# Fitting a nanobody to a YlxR family protein

The site on this bacterial YlxR family protein mixes charged side chains with prolines and other nonpolar groups. A binder has to cover the nonpolar surface while leaving each nearby charge either a partner or access to water. Here the binder is a nanobody, which has three loops (CDR1, CDR2 and CDR3) and their supporting framework to work with.

Target sequence: MCASRSSSPAGNSRCARRKRLPKPRKRSPRSPIRRCAACRRAAPKSELIRFARDPQTLQVQFDPQQNLPGRGAYLCPNPDCFRLAHKRKSLERTLKVKVDERVIMAAQAELF

Starting nanobody: EVQLVESGGGLVQPGGSLTLSCAASGSTSGINLMAWYRQAPGKKRELVAGILESGYTIYMDSVKGRFTISRDNAKNSVYLQMNSLRAEDTAVYYCAANSGGRFKNPDYWGQGTLVTVSS

Here is the predicted structure of the unmutated complex.
Amino acid sequence: MCASRSSSPAGNSRCARRKRLPKPRKRSPRSPIRRCAACRRAAPKSELIRFARDPQTLQVQFDPQQNLPGRGAYLCPNPDCFRLAHKRKSLERTLKVKVDERVIMAAQAELF
Amino acid sequence: EVQLVESGGGLVQPGGSLTLSCAASGSTSGINLMAWYRQAPGKKRELVAGILESGYTIYMDSVKGRFTISRDNAKNSVYLQMNSLRAEDTAVYYCAANSGGRFKNPDYWGQGTLVTVSS
């Protein structure tokens, strides 16, 4: 029986437990489903291209890391959907603000 | 990490066909986009076709109807069937992969395989 002393439990050595190695974590948290603003295909968010409306400035930015604050709109990573979104103003309708076409064109150039 | 190895390049006559293959090895579990790019002499490297893990395919206009991308997830391989080849398709073709959870410039590149379309 371990005698406890007032100053330290040092005489109480830990039970000899082997540390277990950490198990591998699951690496695939599910990505929520979103719809392409142009073609309306439903897909995991991770398969789509995000544009974010900044909540303070209301400016829309290309968000390839999907980490900007504010309301988002999504497109398939497909030149056809970018062309359709530009023609039909799909991002503007979803985000309810004007979108500078240079933002869309720059995103296209970086992606394709 | 991920290693990509292309094969199947060569010399072919205009109107001919060629199949490119790309095998991925290493830590491939995070890859959600595989693609083919090409670079002709004196030009920028450009996307040709891509395929997502889901099977969703993407083609640039210059190759639609002539090229077909496909994927064998069990073999971690992607293929590019090129039909009706033209001289302007001459380029080094690169296999590429994105290991992130978002679409962006590829994280991994192969060494390339040369395709020459000439009479």
């Amino acid at each position: 029986m371990c005698a406890s002393r007032s100053s330290s439990p040092a005489g109480n050595s830990r039970c000899a437990r082997r540390k277990r190695l950490p198990k591998p974590r699951k690496r695939s948290p599910r990505s929520p489903i979103r719809r392409c603003a142009a073609c309306r295909r439903a897909a995991p968010k991770s398969e789509l291209i995000r544009f974010a409306r900044d909540p303070q400035t209301l400016q829309v930015q290309f968000d390839p890391q999907q980490n900007l604050p504010g309301r988002g709109a999504y497109l398939c990573p497909n030149p056809d959907c970018f062309r359709l979104a530009h023609k039909r103003k799909s991002l503007e309708r979803t985000l309810k603000v004007k979108v500078d076409e240079r933002v869309i064109m720059a995103a296209q150039a970086e992606l394709f | 990490e991920v290693q990509l190895v292309e094969s199947g390049g060569g010399l072919v006559q205009p109107g001919g066909s060629l199949t490119l293959s790309c095998a991925a090895s290493g830590s491939t579990s995070g890859i959600n986009l595989m693609a083919w790019y090409r670079q002709a002499p004196g030009k920028k490297r450009e996307l040709v076709a891509g395929i997502l893990e889901s099977g969703y395919t993407i083609y640039m206009d210059s190759v639609k109807g002539r090229f077909t991308i496909s994927r064998d997830n069990a073999k971690n391989s992607v293929y590019l069937q090129m039909n009706s080849l033209r001289a302007e398709d001459t380029a080094v073709y690169y296999c590429a992969a994105n290991s992130g959870g978002r679409f962006k410039n590829p994280d991994y590149w192969g060494q390339g395989t040369l395709v020459t379309v000439s009479s």

Residues are numbered sequentially along each chain, not by an antibody convention. Every structure and every gain or loss in binding is a computed prediction rather than a measurement. Each candidate is made from, and compared with, the best design so far, called the template.

## CDR1 and the edge of CDR2

Isoleucine in place of Asn32 is predicted to boost binding. The CDR1 asparagine only grazes target Ser46, whereas isoleucine rests against both Ser46 and Glu47, probably because its hydrocarbon suits the carbon portions of these polar residues. Nearby, binder Leu52 gains contact with target Pro77, and binder Glu53 gains a backbone hydrogen bond to target Glu47, although this brings two negative charges close. The candidate becomes the template.

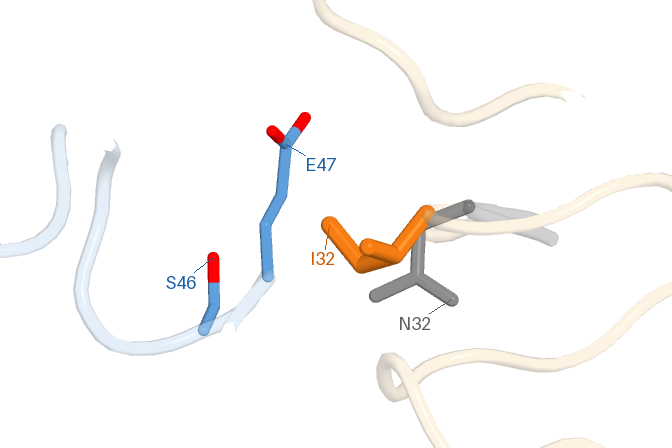
Isoleucine (orange) in place of Asn32 (gray), with target Ser46 and Glu47 in blue. These views use one predicted model apiece and draw its polar contacts as dashes; some don't hold up in repeat predictions, and the text doesn't count them.

Proline in place of Thr57, together with aspartate in place of Gly100, gives a better predicted binder. Neither original residue has a steady target contact. The CDR2 proline just brushes target Asn78, and the CDR3 aspartate finds no partner. Elsewhere, binder Arg102 gains packing against target Pro64, while binder Lys104 loses its packing against target Leu111. Both changes could restrict loop motion, but the contacts offer no clear explanation and neither change can be credited alone. Both are carried forward.

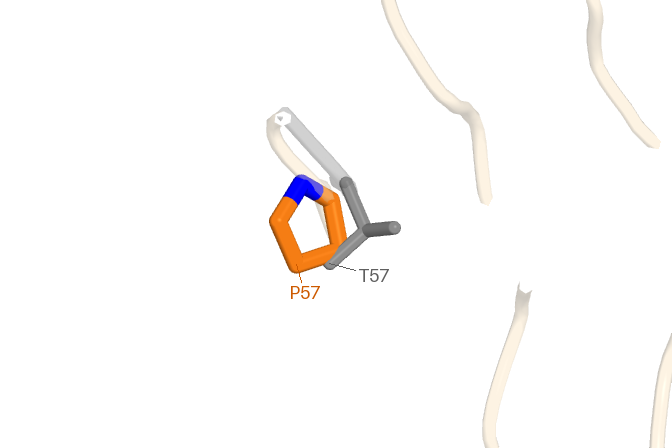
Proline in place of Thr57, with no target residue near enough to be drawn.

## The contact faces of CDR2 and CDR3

Valine in place of Tyr56, with leucine in place of Lys104, is predicted to impair binding severely. In the template, the CDR2 tyrosine lies against target Arg41 and Cys76 and hydrogen bonds to Asn78. The CDR3 lysine hydrogen bonds to the backbone of target Ala109, leans on Glu110 and pairs backbone to backbone with Leu111. Neither new side chain can form hydrogen bonds, a plausible cost, but the candidate cannot be placed reliably on the target and the two effects cannot be separated. The template stands.

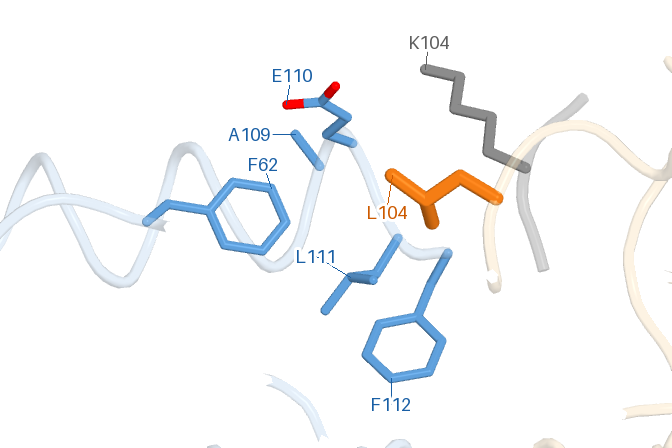
Leucine in place of Lys104, laid onto the template's pose, with target Phe62 and Ala109 through Phe112.

Proline in place of Gly101 is predicted to improve binding. The CDR3 glycine skims target Ser46, Ile49 and Pro77. With proline, the nanobody shifts and settles against these residues and target Glu47 as well. The likely benefit is that a nonpolar side chain fills space that glycine leaves empty, perhaps also steadying the loop. This change joins the template.

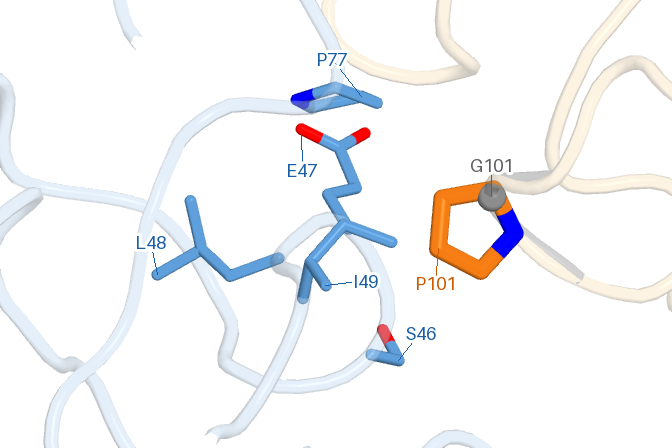
Proline in place of Gly101, with the old binder laid onto the new pose beside target Ser46 through Ile49 and Pro77.

With histidine in place of Ile58, the nanobody is a far poorer predicted binder. The CDR2 isoleucine covers target Pro77 and Asn78, while histidine, in an altered pose, meets Pro79 instead. Binder Tyr56 loses target Cys76, and framework Met60 of the binder loses target Pro79. A flat, polar ring seems to fit poorly where branched hydrocarbon sits in the template, unsettling its neighbors. Isoleucine stays.

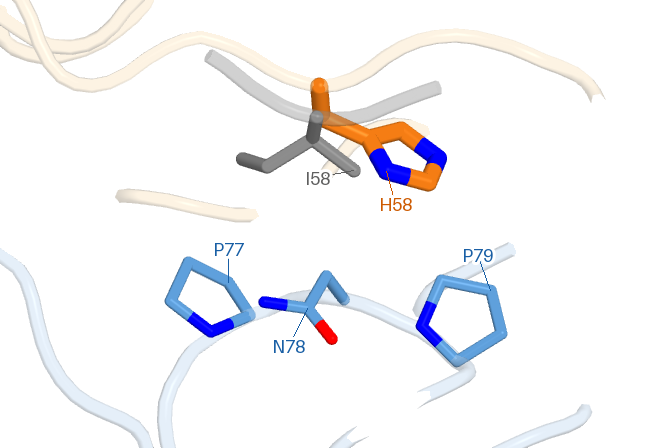
Histidine in place of Ile58, with target Pro77, Asn78 and Pro79.

Lysine in place of Glu53, combined with tyrosine in place of Pro106, is predicted to diminish binding greatly. The CDR2 glutamate makes a backbone hydrogen bond to target Glu47 despite their like charges, so charge alone would argue for lysine. The CDR3 proline has no steady target contact, though it may shape its loop. No dependable pose emerges, leaving the cause unresolved, and neither change is kept.

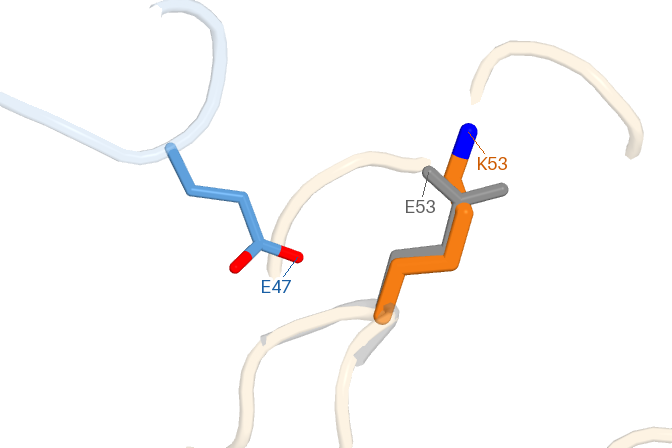
Lysine in place of Glu53, laid onto the template's pose beside target Glu47.

Arginine in place of Lys104, with methionine in place of Tyr108, leaves predicted binding about the same. Arginine, also long and positive, preserves the hydrogen bonds to the backbone of target Ala109 and Leu111. As the pose shifts, it extends its packing from target Glu110 to Leu111 and Phe112. Methionine gives up the tyrosine's faint contact with target Ala3. The preserved hydrogen bonds may matter more than these differences, and the template is unchanged.

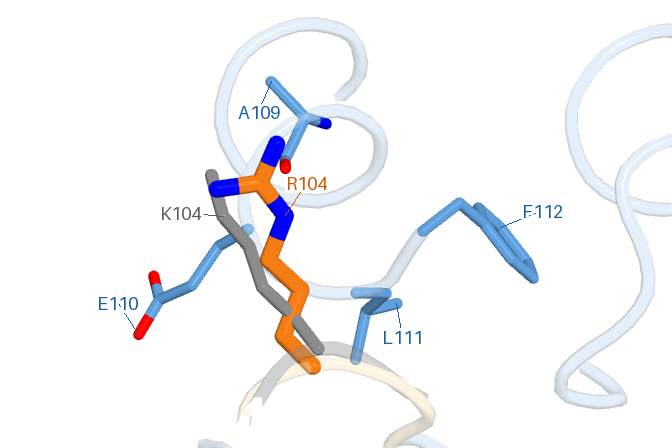
Arginine in place of Lys104, with target Ala109 through Phe112.

Valine in place of Phe103 is predicted to impair binding sharply. The CDR3 phenylalanine lies against target Phe112, and its backbone hydrogen bonds with that of Leu111. Valine keeps only a glancing contact with target Leu111. The nanobody moves, and binder Glu53, Arg102 and Lys104 lose interactions with target Glu47, Leu111 and Ala109, respectively. The large aromatic ring appears to anchor the loop in a way that short valine cannot, so the template keeps it.

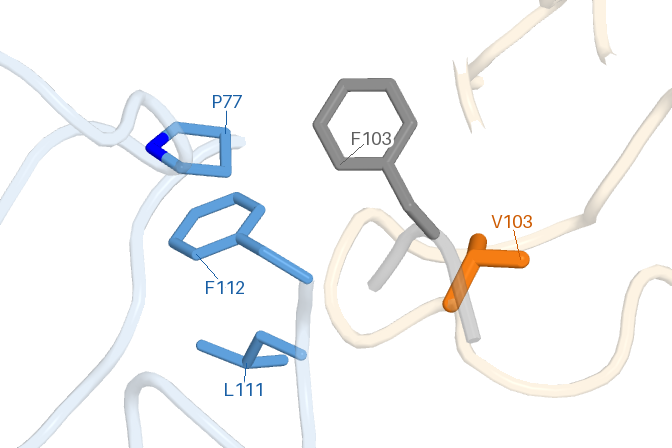
Valine in place of Phe103, with target Pro77, Leu111 and Phe112.

Alanine in place of Pro101 gives a comparable predicted binder. In a shifted pose, the methyl group retains target Glu47 and Pro77 but gives up Ser46 and Ile49, while binder Arg102 gains a salt bridge to target Glu110. The proline ring thus seems dispensable, perhaps because the new ion pair offsets the lost packing. Proline remains in the template.

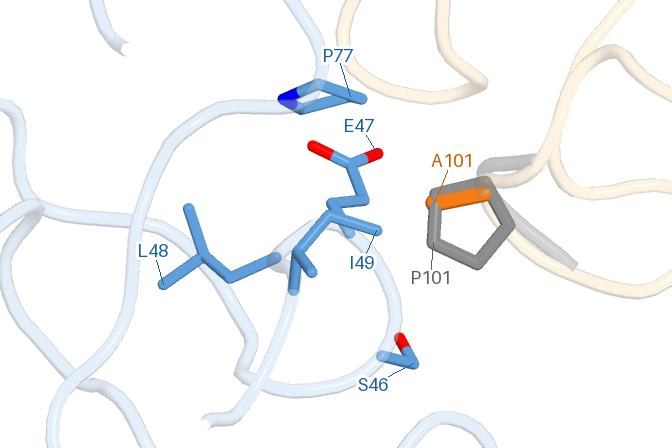
Alanine in place of Pro101, with target Ser46 through Ile49 and Pro77.

The candidate with serine in place of Leu52 and glutamate in place of Pro106 is a much poorer predicted binder. The CDR2 leucine spans target Glu47 and Pro77, which small, polar serine is unlikely to do. The proline has no steady partner, but replacing it could disturb CDR3. Without a trustworthy model of this complex, either change may be responsible, and both are set aside.

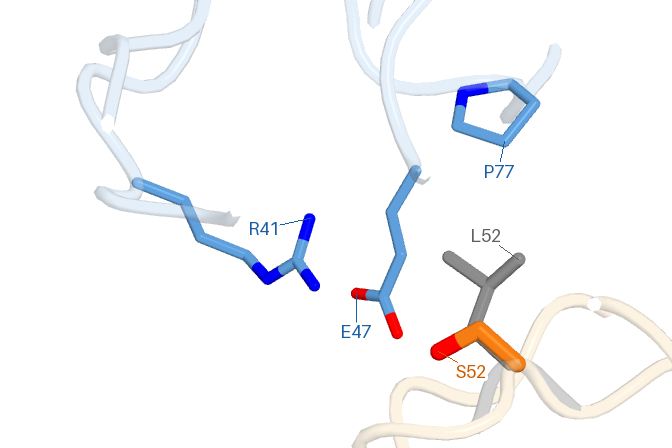
Serine in place of Leu52, laid onto the template's pose with target Arg41, Glu47 and Pro77.

## The flanks of CDR3 and CDR1

Proline in place of Ser99, paired with arginine in place of Lys104, has little net effect on predicted binding. Binder position 99 has no steady target contact in either form, and arginine reproduces the lysine's interactions with target Ala109, Glu110 and Leu111. The pose adjusts, bringing binder Ile32 against target Ser46 and binder Arg102 into a salt bridge with target Glu110. These added contacts bring no evident advantage, and the template stands.

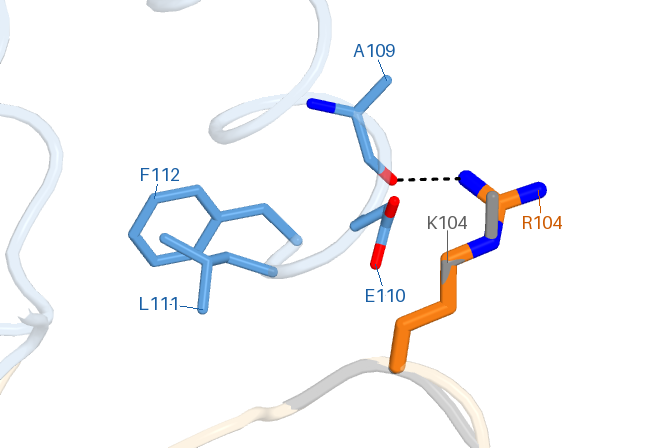
Arginine in place of Lys104, beside target Ala109, Glu110, Leu111 and Phe112.

Glycine in place of Asp107 is predicted neither to boost nor to diminish binding appreciably. The CDR3 aspartate only brushes target Ala3, and glycine, in a shifted pose, has no lasting contact. So marginal an interaction probably contributes little. The change is not carried forward.

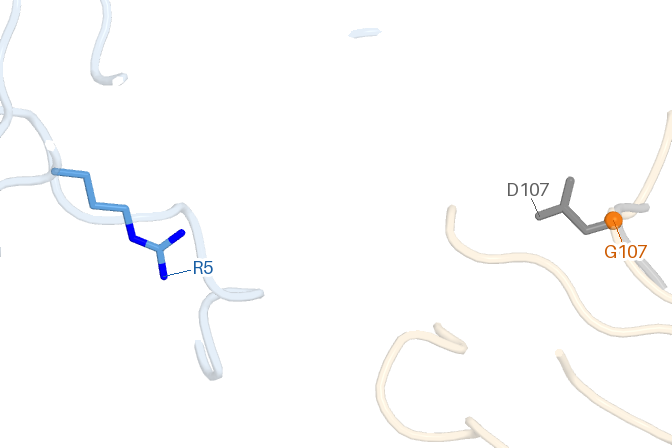
Glycine in place of Asp107, with target Arg5.

With alanine in place of Ser29, predicted binding is essentially unchanged. Although the pose moves, neither residue at this CDR1 position engages the target steadily, which suggests that the hydroxyl has no important role at the interface. The template keeps serine.

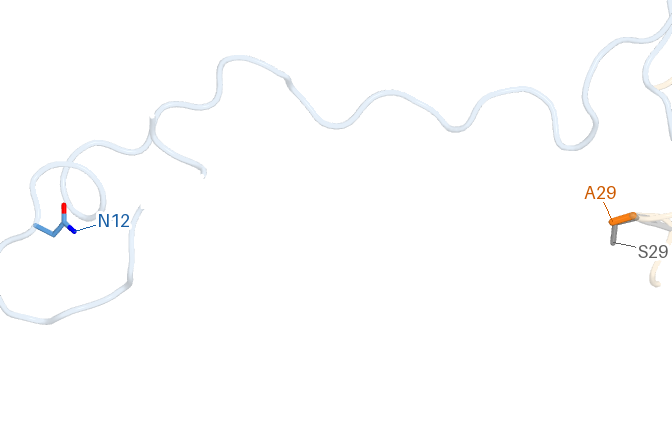
Alanine in place of Ser29, with target Asn12.

Methionine in place of Ser29, along with isoleucine in place of Pro106, yields a predicted binder on a par with the template. Neither position holds a target contact before or after. Binder Lys104 trades its backbone hydrogen bond with target Leu111 for packing against that residue. Binder position 106 evidently does not require proline, although this does not show that tyrosine or glutamate is harmless there. Neither change is adopted.

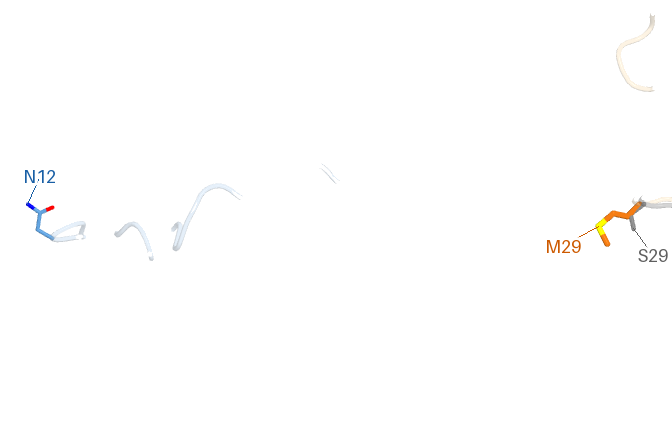
Methionine in place of Ser29, with target Asn12.

## Around target Pro77

Asparagine in place of Ile58 is predicted to diminish binding steeply. It keeps the isoleucine's contact with target Asn78 but loses Pro77. As the pose shifts, binder Met60 leaves target Pro79. Binder Asp61 and Lys64 move away from the like charges of target Asp80 and Arg83, apparently without making up the loss. As with histidine, a polar side chain here seems unable to seat CDR2 and the adjoining framework. Isoleucine is retained.

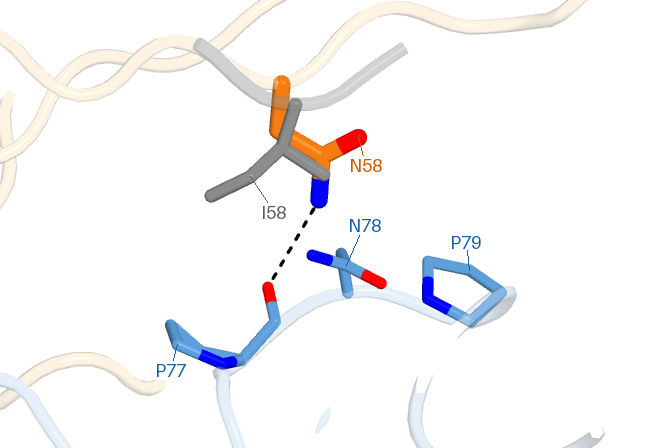
Asparagine in place of Ile58, with target Pro77, Asn78 and Pro79.

Leucine in place of Pro101 leaves predicted binding roughly level. In a shifted pose, it keeps target Glu47, Ile49 and Pro77 and exchanges Ser46 for Leu48. Binder Arg102 leaves target Pro64 and Leu111 to pack and form a salt bridge with Glu110. Binder Ile58 also loses target Pro77, so that contact alone may not explain the preference for isoleucine. Position 101 appears to accept nonpolar side chains of several sizes, and the template is unchanged.

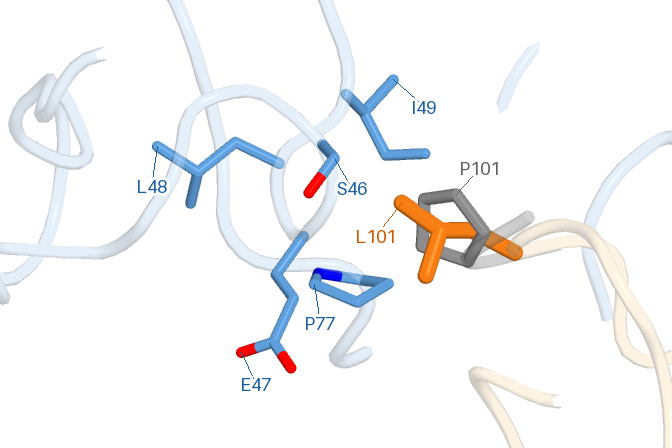
Leucine in place of Pro101, with target Ser46 through Ile49 and Pro77.

## The whole interface

The best design carries isoleucine in place of Asn32, proline in place of Thr57, aspartate in place of Gly100 and proline in place of Gly101. It is a far better predicted binder than the starting nanobody, and its interface is modelled with confidence.

Final sequence: EVQLVESGGGLVQPGGSLTLSCAASGSTSGIILMAWYRQAPGKKRELVAGILESGYPIYMDSVKGRFTISRDNAKNSVYLQMNSLRAEDTAVYYCAANSDPRFKNPDYWGQGTLVTVSS

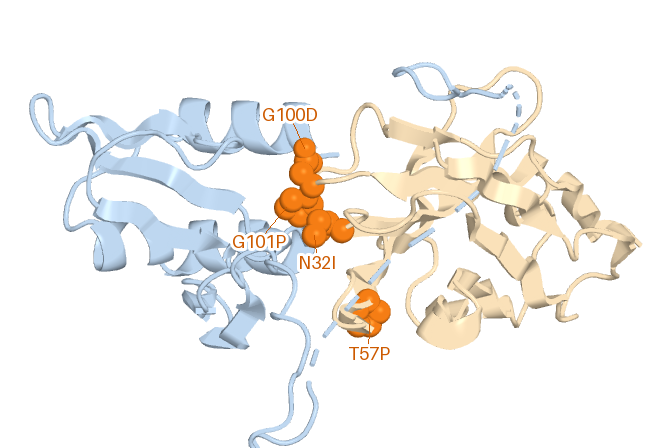
The final complex, with the target pale blue, the binder pale orange and side chains that differ from the start as orange spheres.

The predictions favor a binder that lays nonpolar side chains around target Glu47 and Pro77: isoleucine at 32 and 58, and proline, alanine or leucine at 101. At the target's C-terminal end, they favor aromatic Phe103 on the binder and accept lysine or arginine at 104, where either hydrogen bonds to the target backbone.

Binder Leu52, Glu53 and Tyr56 are best preserved and Pro57 and Asp100 kept together, though the evidence for each comes from paired changes. The modelled interface also includes a hydrogen bond from binder Ser54 to target Glu47, and salt bridges from binder Asp61 and Lys64 to target Arg83 and Asp80, respectively.

The predictions disfavor polar replacements at binder position 58, a short side chain such as valine at 103 and glycine at 101. They show little to gain from the changes tried at 29, 99, 107 and 108, which have at most a faint contact with the target.